# Substitutions in a minibinder against a peptidase S9 protein

The target is a peptidase S9 prolyl oligopeptidase catalytic domain-containing protein from Sphingomonadaceae; the sequence may represent just one domain.

Target sequence: MGQGIADPAKLTIAGWSYGGYAALQAQAIDPALFKAVVAIAPVTDFADRMRRSQYYSNYLIEQQRMGTGTEAEEASPSSHAAQFRAPVLMFHGTADGNVDITQAKIMQGKLEGAGKRSRLVIYDGLAHGLNDSDARADMLQQSADFLLAAGK

Starting minibinder, 92 residues: GRVRVRVFMRELTEEEAEEAIARALAEADDEIDEATAEARRQALRIWDELAEEDGDPDSAKVLRLIGDRAFIIIERPDGSGRYYELTFEVLN

Here is the predicted structure of the unmutated complex.
């Protein structure tokens, strides 16, 4: 009893694309570990991604990676919004043809619906790479400010 | 004036990265001083550059910040990966 009752959250994490998925899902699985999560163009809902990914060259890899049916939903961070404890900052471009912006919007909606701290920054007209030097600088600056504030 | 730092990066094996991350978590202090804050800003830029150089949209590109350490993890769909530890020193 007693000893090590609660270790303080020690990890801040950022992830891009499937790294964004990993960051969000890690928070869902071990919510006490994280101070803050940044996810850039994240995969968040495997069922939605599978419906859209029929036009991606990596469809079979996606299927093997995420599983199907109930397994896919359990692996999706969007199915675990109620478990989140750390604040979440997300970034996404509206023209992203690799990971559709609906992934970030679904995650944002689930987090808000569960009363969790979250923010989604949207870059109009940008694709998966956020190929605009001003937008990338903004994304890095907002990420740095967010992660440093959480670490205090 | 912000504190200036120099960040060092070394590549690790997956096993070394797991051990280093575990050690960083065990040793981490909750307080982040100004030097660590600056090192984290640089780590974000380094991570962004490495993620862009990788170029594979299906790679998992992750940055973990733990105390005064940072770790960059890039794992490809075929299970191969690149792992880096970032440390820093203060410049005068």
């Amino acid at each position: 009893m007693g000893q090590g009752i609660a270790d303080p959250a020690k990890l801040t994490i950022a992830g891009w694309s499937y790294g964004g998925y990993a960051a969000l899902q890690a928070q869902a699985i071990d919510p006490a570990l994280f101070k803050a999560v940044v996810a850039i163009a994240p995969v968040t809902d495997f069922a939605d991604r599978m419906r859209r990914s029929q036009y991606y060259s990596n469809y079979l890899i996606e299927q093997q990676r995420m599983g199907t049916g109930t397994e896919a939903e359990e692996a999706s961070p969007s199915s675990h919004a109620a478990q989140f404890r750390a604040p979440v900052l997300m970034f996404h471009g509206t023209a992203d043809g690799n990971v559709d912006i609906t992934q970030a919007k679904i995650m944002q909606g689930k987090l808000e619906g569960a009363g969790k701290r979250s923010r989604l920054v949207i870059y109009d007209g940008l694709a998966h790479g956020l190929n605009d030097s001003d937008a990338r600088a903004d994304m890095l600056q907002q990420s740095a400010d967010f992660l440093l504030a959480a670490g205090k | 004036g912000r504190v200036r730092v120099r960040v060092f990066m070394r590549e690790l094996t997956e096993e070394e990265a797991e051990e280093a991350i575990a050690r960083a978590l065990a040793e981490a202090d909750d307080e982040i001083d100004e030097a660590t804050a600056e090192a984290r800003r640089q780590a974000l830029r380094i991570w962004d550059e490495l993620a862009e150089e990788d170029g594979d949209p299906d790679s998992a590109k992750v940055l973990r910040l733990i105390g005064d350490r940072a770790f960059i993890i890039i794992e490809r769909p075929d299970g191969s990966g690149r792992y880096y530890e970032l440390t820093f020193e203060v410049l005068n």

The site includes a target strand running from Thr12 to Trp16, nearby loops, and helical residues such as Gly19, Arg136, Ala144 and Leu148. All structures and effects on binding here are computational predictions, not measurements.

Each step alters the baseline, the best design so far. Target residues are always marked as such; all others belong to the binder.

## R41M and D58M

What happens when methionine replaces two charged residues? The pair is predicted to be very damaging. In the baseline, Arg41 in helix 2 rests against target Ala144, while loop residue Asp58 makes a backbone hydrogen bond with target Arg65 and lies near the like-charged target Glu62. The variant cannot be placed reliably, so any relief of that repulsion appears insufficient.

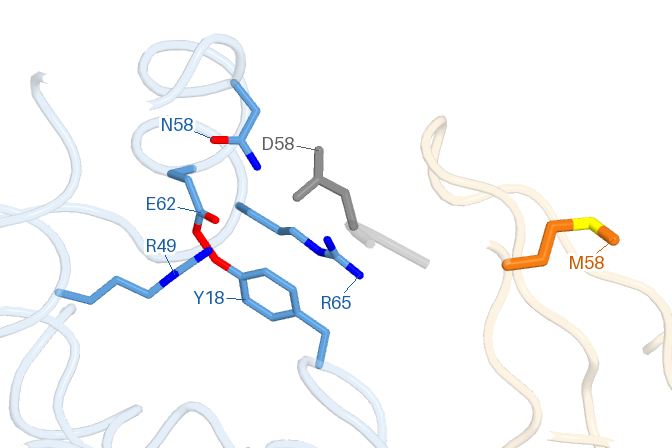
D58M overlaid on the baseline pose near target Glu62 and Arg65, with the old side chain gray, the new one orange and target residues blue. Dashes in these pictures mark polar contacts in a single prediction; the text follows the consensus of the predictions, so the two can differ.

## A28K and R40A

How does the binder fare with lysine added to a loop and arginine removed from helix 2? It is expected to bind far more weakly. Ala28 and Arg40 only graze target Lys10 and Thr12, respectively, which does not explain why the variant's position becomes uncertain.

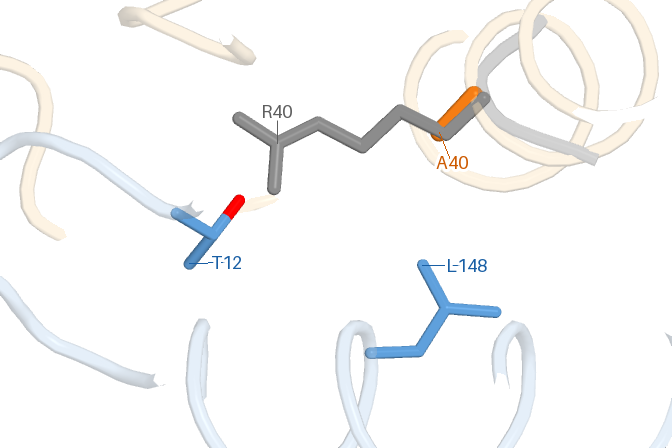
R40A overlaid on the baseline pose, with target Thr12 and Leu148.

## P57M and L63Q

What follows from methionine in a loop and glutamine in strand 2? A large predicted loss follows. Pro57 and Leu63 make backbone hydrogen bonds with target Ser17 and Ala14, and the variant has no dependable placement. Losing proline's rigidity or leucine's hydrophobicity may unsettle this stretch.

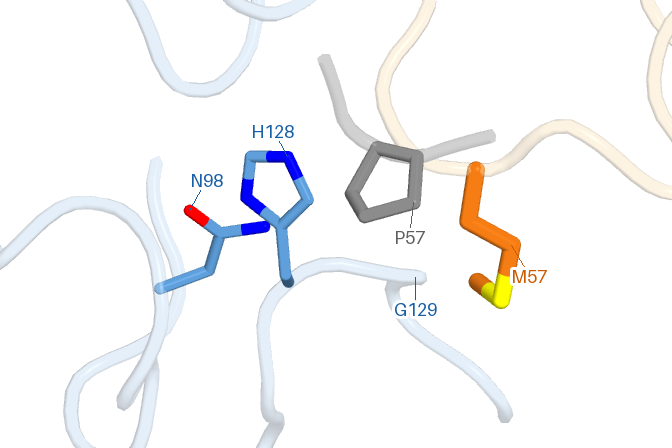
P57M overlaid on the baseline pose, with target Asn98, His128 and Gly129.

## L25I, E52A, D58K and P77Y

What do these substitutions across helices and loops do? They are predicted to be damaging. Ile25 adds contact with target Leu33, but Ala52 cannot keep glutamate's salt bridge to target Arg136. Lys58 loses the hydrogen bond to target Arg65, and Tyr77 finds no lasting partner. The lost polar interactions may outweigh the added packing.

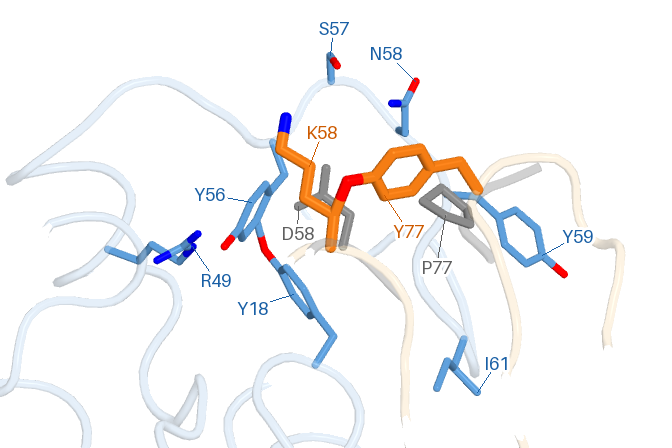
D58K and P77Y, with target residues including Tyr18, Arg49 and Tyr56.

## A51V and R64L

How do more hydrophobic side chains in helix 2 and strand 2 fare? They are predicted to be advantageous, and both enter the baseline. Val51 reaches target Trp16, which alanine does not steadily touch. Leu64 keeps arginine's contacts with target Leu11 and Ile13, plausibly suiting those nonpolar neighbors better. Elsewhere, Pro57 gains packing against target Trp16 and Ala60 loses it against target Tyr18.

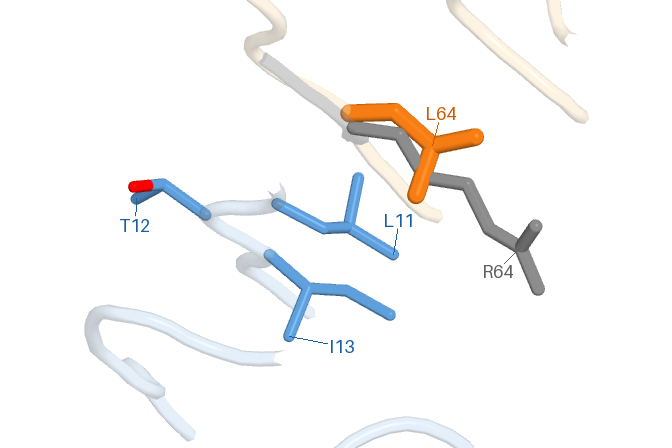
R64L beside target Leu11, Thr12 and Ile13.

## L44N and V51I

What if helix 2 takes asparagine and isoleucine? The variant is expected to be a much weaker binder, and its docking is unresolved. Leu44 normally sits against target Ser143, Ala144 and Leu147, a mostly nonpolar patch that probably suits an amide poorly. Extra bulk at position 51, beside target Trp16, could also contribute.

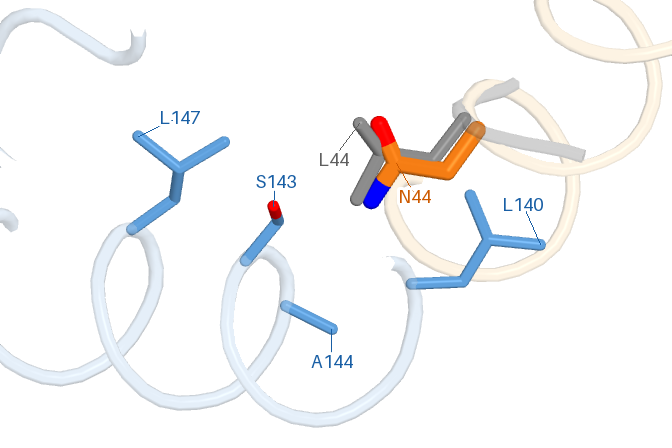
L44N overlaid on the baseline pose, with target Leu140, Ser143, Ala144 and Leu147.

## E52D and V62I

What comes of shortening an acid and lengthening a branched side chain? The result is a predicted gain, and both substitutions are kept. In this baseline, Glu52 only brushes target Arg136, whereas Asp52 restores the salt bridge from helix 2. In strand 2, Ile62 meets target Ile13 and Gly19 as valine does, perhaps filling the space more fully.

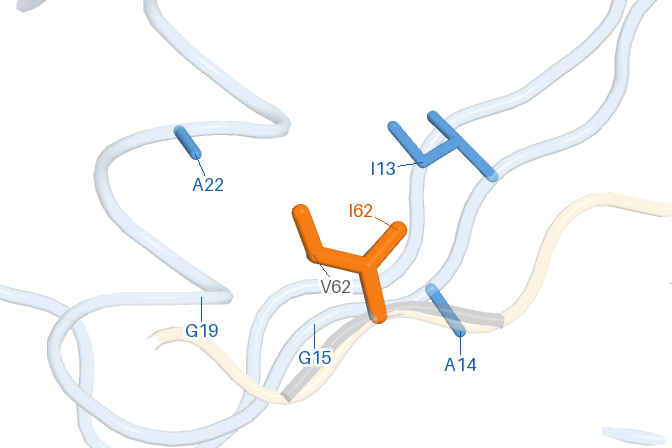
V62I with target Ile13, Gly19 and Ala22.

## L44V, W47F, P57A and L63I

How does the binder respond to four nonpolar replacements? It is predicted to bind much more weakly. Val44 retains little of leucine's hold on the target helix. Trp47 spans target Ala14, Gly15, Trp16 and Ile40, while Phe47 merely skims the first two. Ala57 and Ile63 both make backbone hydrogen bonds to the target, so the smaller helix 2 side chains are the likelier cause.

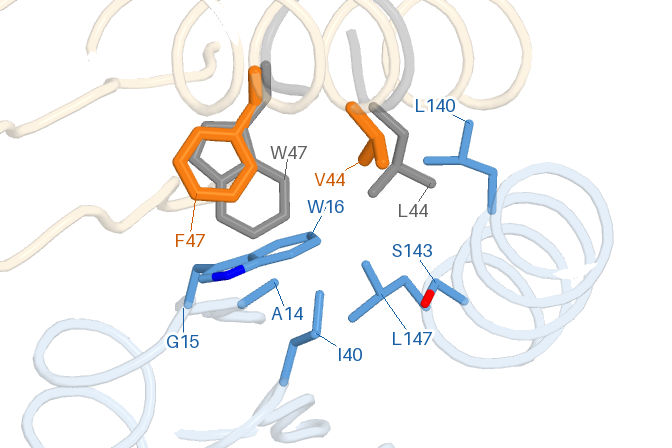
W47F and L44V, with target residues including Trp16, Ile40 and Leu147.

## R40K, R41E, S59A and L63H

What is the effect of this set, which includes a charge reversal? It is predicted to be severely damaging. In the baseline, both arginines lean on target Leu148, Ser59 lightly touches the region around target Tyr18, and Leu63 pairs with target Ala14. No trustworthy arrangement emerges for the variant, leaving the cause open.

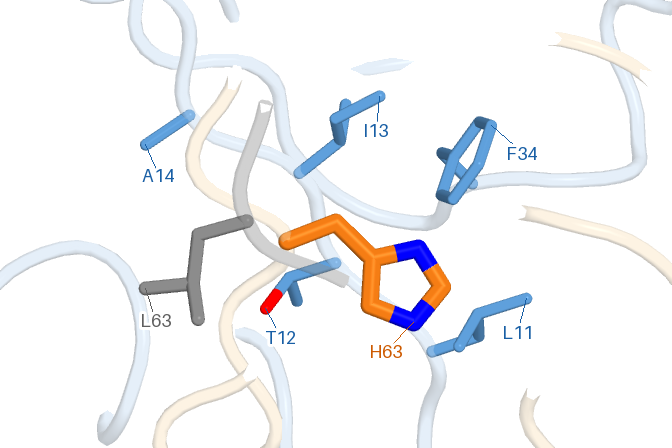
L63H with target Leu11 through Ala14 and Phe34.

## L25F and D58L

What about phenylalanine in helix 1 and leucine in a loop? Together they give a large predicted loss, with no settled binding position. Leu25 makes a backbone hydrogen bond with target Lys10 and nestles against target Leu11, while Asp58 now only grazes target Tyr18. The ring may fit poorly, or the loop may prefer a polar residue.

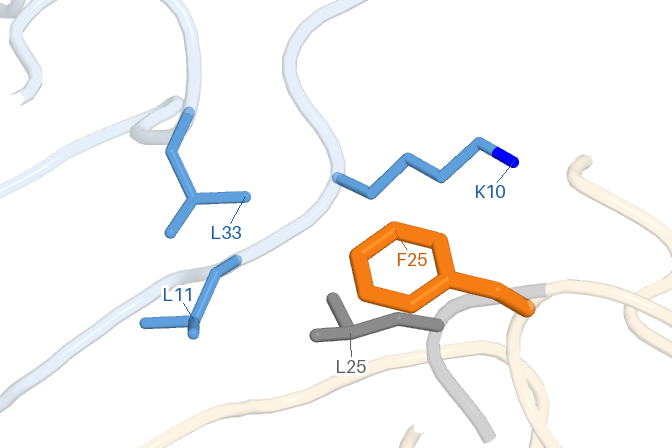
L25F overlaid on the baseline pose, with target Lys10, Leu11 and Leu33.

## A28Y, D30L, R40V and I62S

Where do these changes to a loop, helix 2 and strand 2 lead? The design is expected to be a weaker binder. Tyr28 adds a hydrogen bond to target Lys35, Leu30 settles against target Pro8, and Val40 still meets target Leu148. However, the small, polar Ser62 gives up isoleucine's packing against target Ile13 and Gly19, which may outweigh the additions.

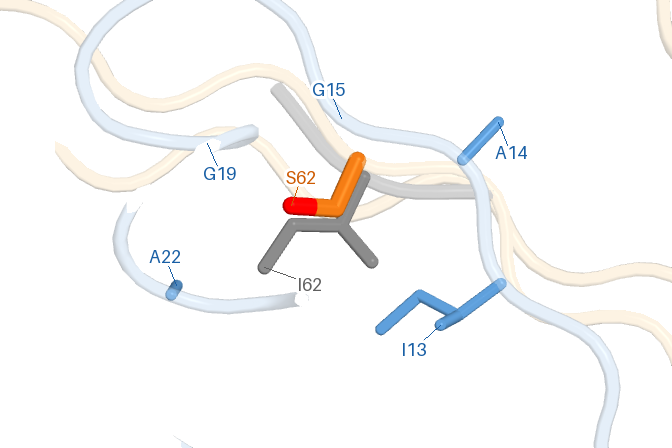
I62S with target Ile13, Ala14, Gly15 and Gly19.

## L44V and V51L

What if leucine and valine trade places in helix 2? The swap is predicted to be highly damaging. Leu51 still contacts target Trp16, but Trp47 no longer does, and Val44 again scarcely reaches the target helix. A new salt bridge from Asp30 to target Lys35 apparently cannot compensate.

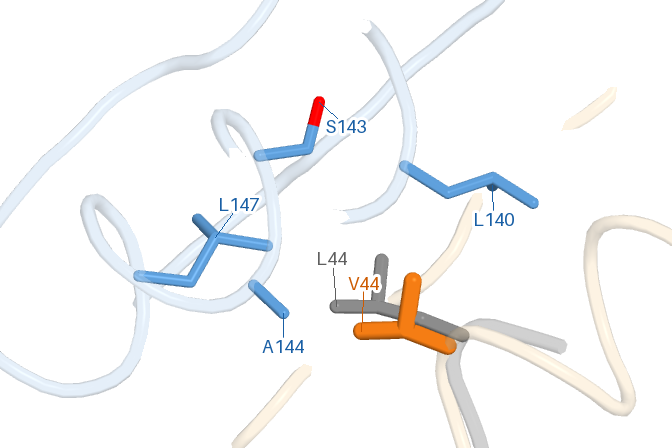
L44V facing target Leu140, Ser143, Ala144 and Leu147.

## L44R and W47F

How do arginine and phenylalanine fare in the middle of helix 2? Binding is predicted to be far weaker, and the variant cannot be docked with confidence. The substitutions put a charge where Leu44 meets target Ala144 and Leu147, and shrink the ring covering the target strand. Either could disrupt the hydrophobic fit.

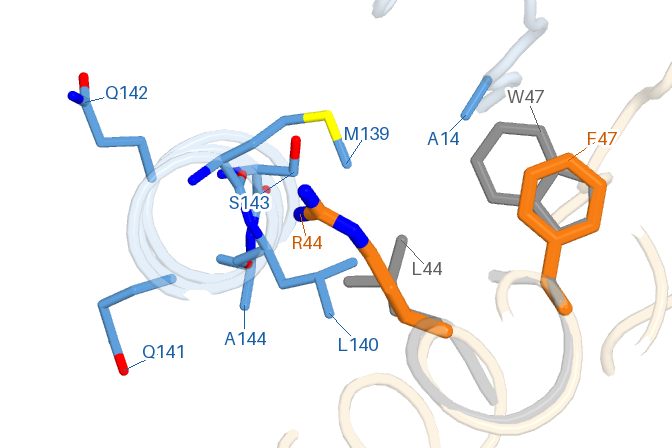
W47F and L44R overlaid on the baseline pose, with target Ala14 and Met139 through Ala144.

## E15D, E18Q, T36V and D48S

What results from these helix substitutions, which reduce negative charge? The design is predicted to bind more tightly and becomes the baseline. Positions 15, 18 and 36 have no persistent target contact before or after. Ser48 gives up aspartate's salt bridge to target Arg136 and most of its contact with target Leu140, while Arg41 shifts from target Leu148 to target Ala144. These contacts do not explain the gain.

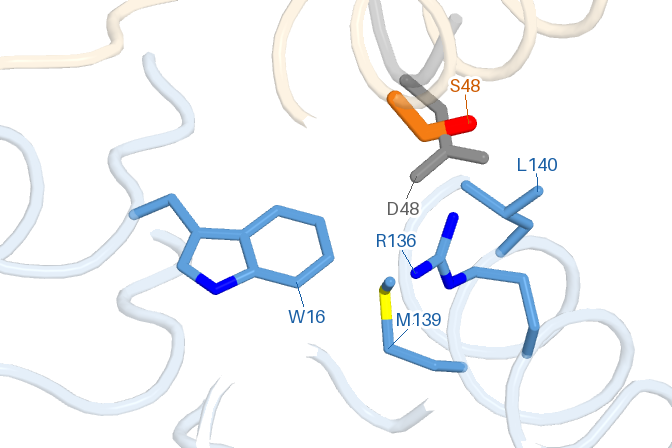
D48S with target Trp16, Arg136, Met139 and Leu140.

## R40Y, S48Q, P57Q and A60T

How do these uncharged polar side chains affect the design? They bring a predicted loss. Tyr40 meets target Leu147, Gln48 meets target Trp16, and Gln57 hydrogen-bonds to target Asn98 in place of target Ser17. Yet Thr60 loosens from target Tyr18, Leu44 from target Ala144, and Ile62 from target Gly19. The new contacts may come at the expense of the existing fit.

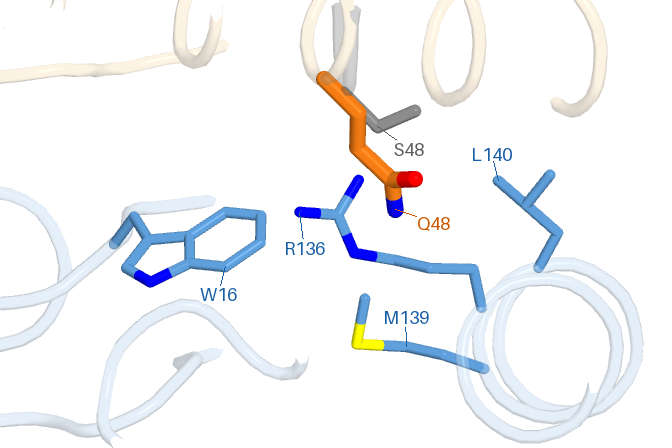
S48Q with target Trp16, Arg136, Met139 and Leu140.

## R41F, S48R, I62T and L64V

What happens with two substitutions each in helix 2 and strand 2? The combination is predicted to be strongly damaging. Phe41 and Val64 both find nonpolar partners. Arg48 hydrogen-bonds to the backbone of target Gly129 but brings positive charge close to target Arg136, and Thr62 loses contact with target Ile13. Repulsion and poorer hydrophobic packing are both plausible causes.

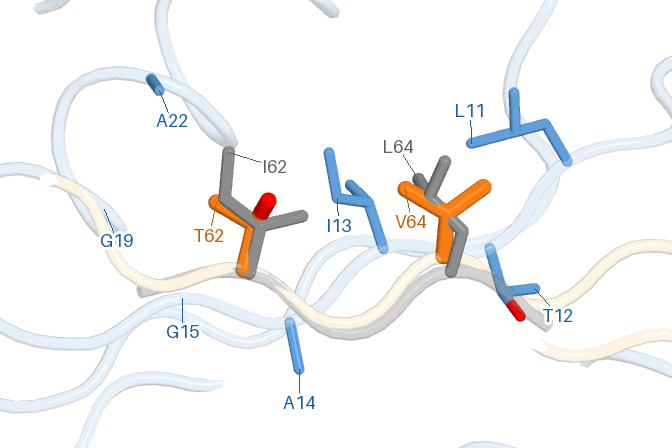
I62T and L64V, with target residues including Leu11, Ile13 and Gly19.

## L25Y, W47H, S48W and L63M

What does redistributing aromatic rings do, alongside a methionine in strand 2? A much weaker binder is expected. Tyr25 gains packing but loses the backbone hydrogen bond to target Lys10, while Met63 preserves strand pairing. His47 keeps only a glancing contact with target Ala14. Trp48 reaches target Trp16 and Met139, but seemingly cannot stand in for Trp47.

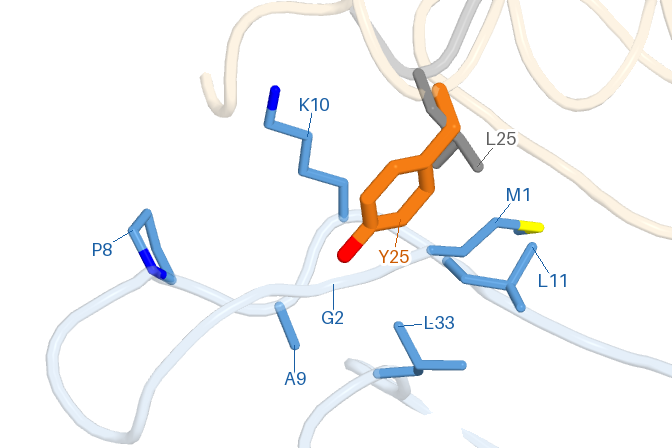
L25Y with target residues including Met1, Lys10, Leu11 and Leu33.

## The resulting design

The best design carries E15D, E18Q, T36V, D48S, A51V, E52D, V62I and R64L. It is predicted to bind much more tightly than the starting design, and its interface is modelled with confidence.

Final sequence: GRVRVRVFMRELTEDEAQEAIARALAEADDEIDEAVAEARRQALRIWSELVDEDGDPDSAKILLLIGDRAFIIIERPDGSGRYYELTFEVLN

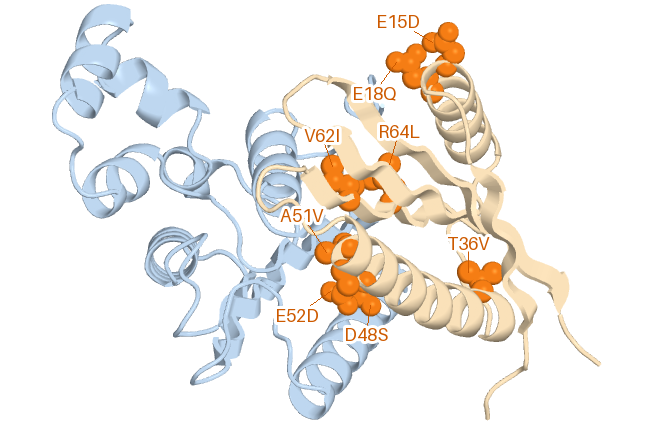
The final complex, with the target pale blue, the binder pale orange and side chains that differ from the start as orange spheres.

## What this target wants from a binder

Every step combines substitutions, so preferences at single positions are inferences. The predictions favor a binder strand whose residues 61, 63 and 65 pair through the backbone with target Trp16, Ala14 and Thr12. Hydrophobic Ile62, Leu64 and Ile66 between them cover target Ile13 and Leu11.

On helix 2, they favor leucine at 44 against the target helix, tryptophan at 47 across the target strand, and valine at 51 beside target Trp16. Small serine fits at 48, while aspartates at 52 and 30 form salt bridges with target Arg136 and Lys35.

The predictions argue against shorter or polar side chains at 44, smaller rings at 47, polar residues at 62 and bulky or positive ones at 48. Every step replacing Leu25, Arg40, Arg41, Pro57, Asp58 or Leu63 is also a predicted loss, though the blame is shared. Overall, they favor preserving the central hydrophobic fit over adding contacts around it.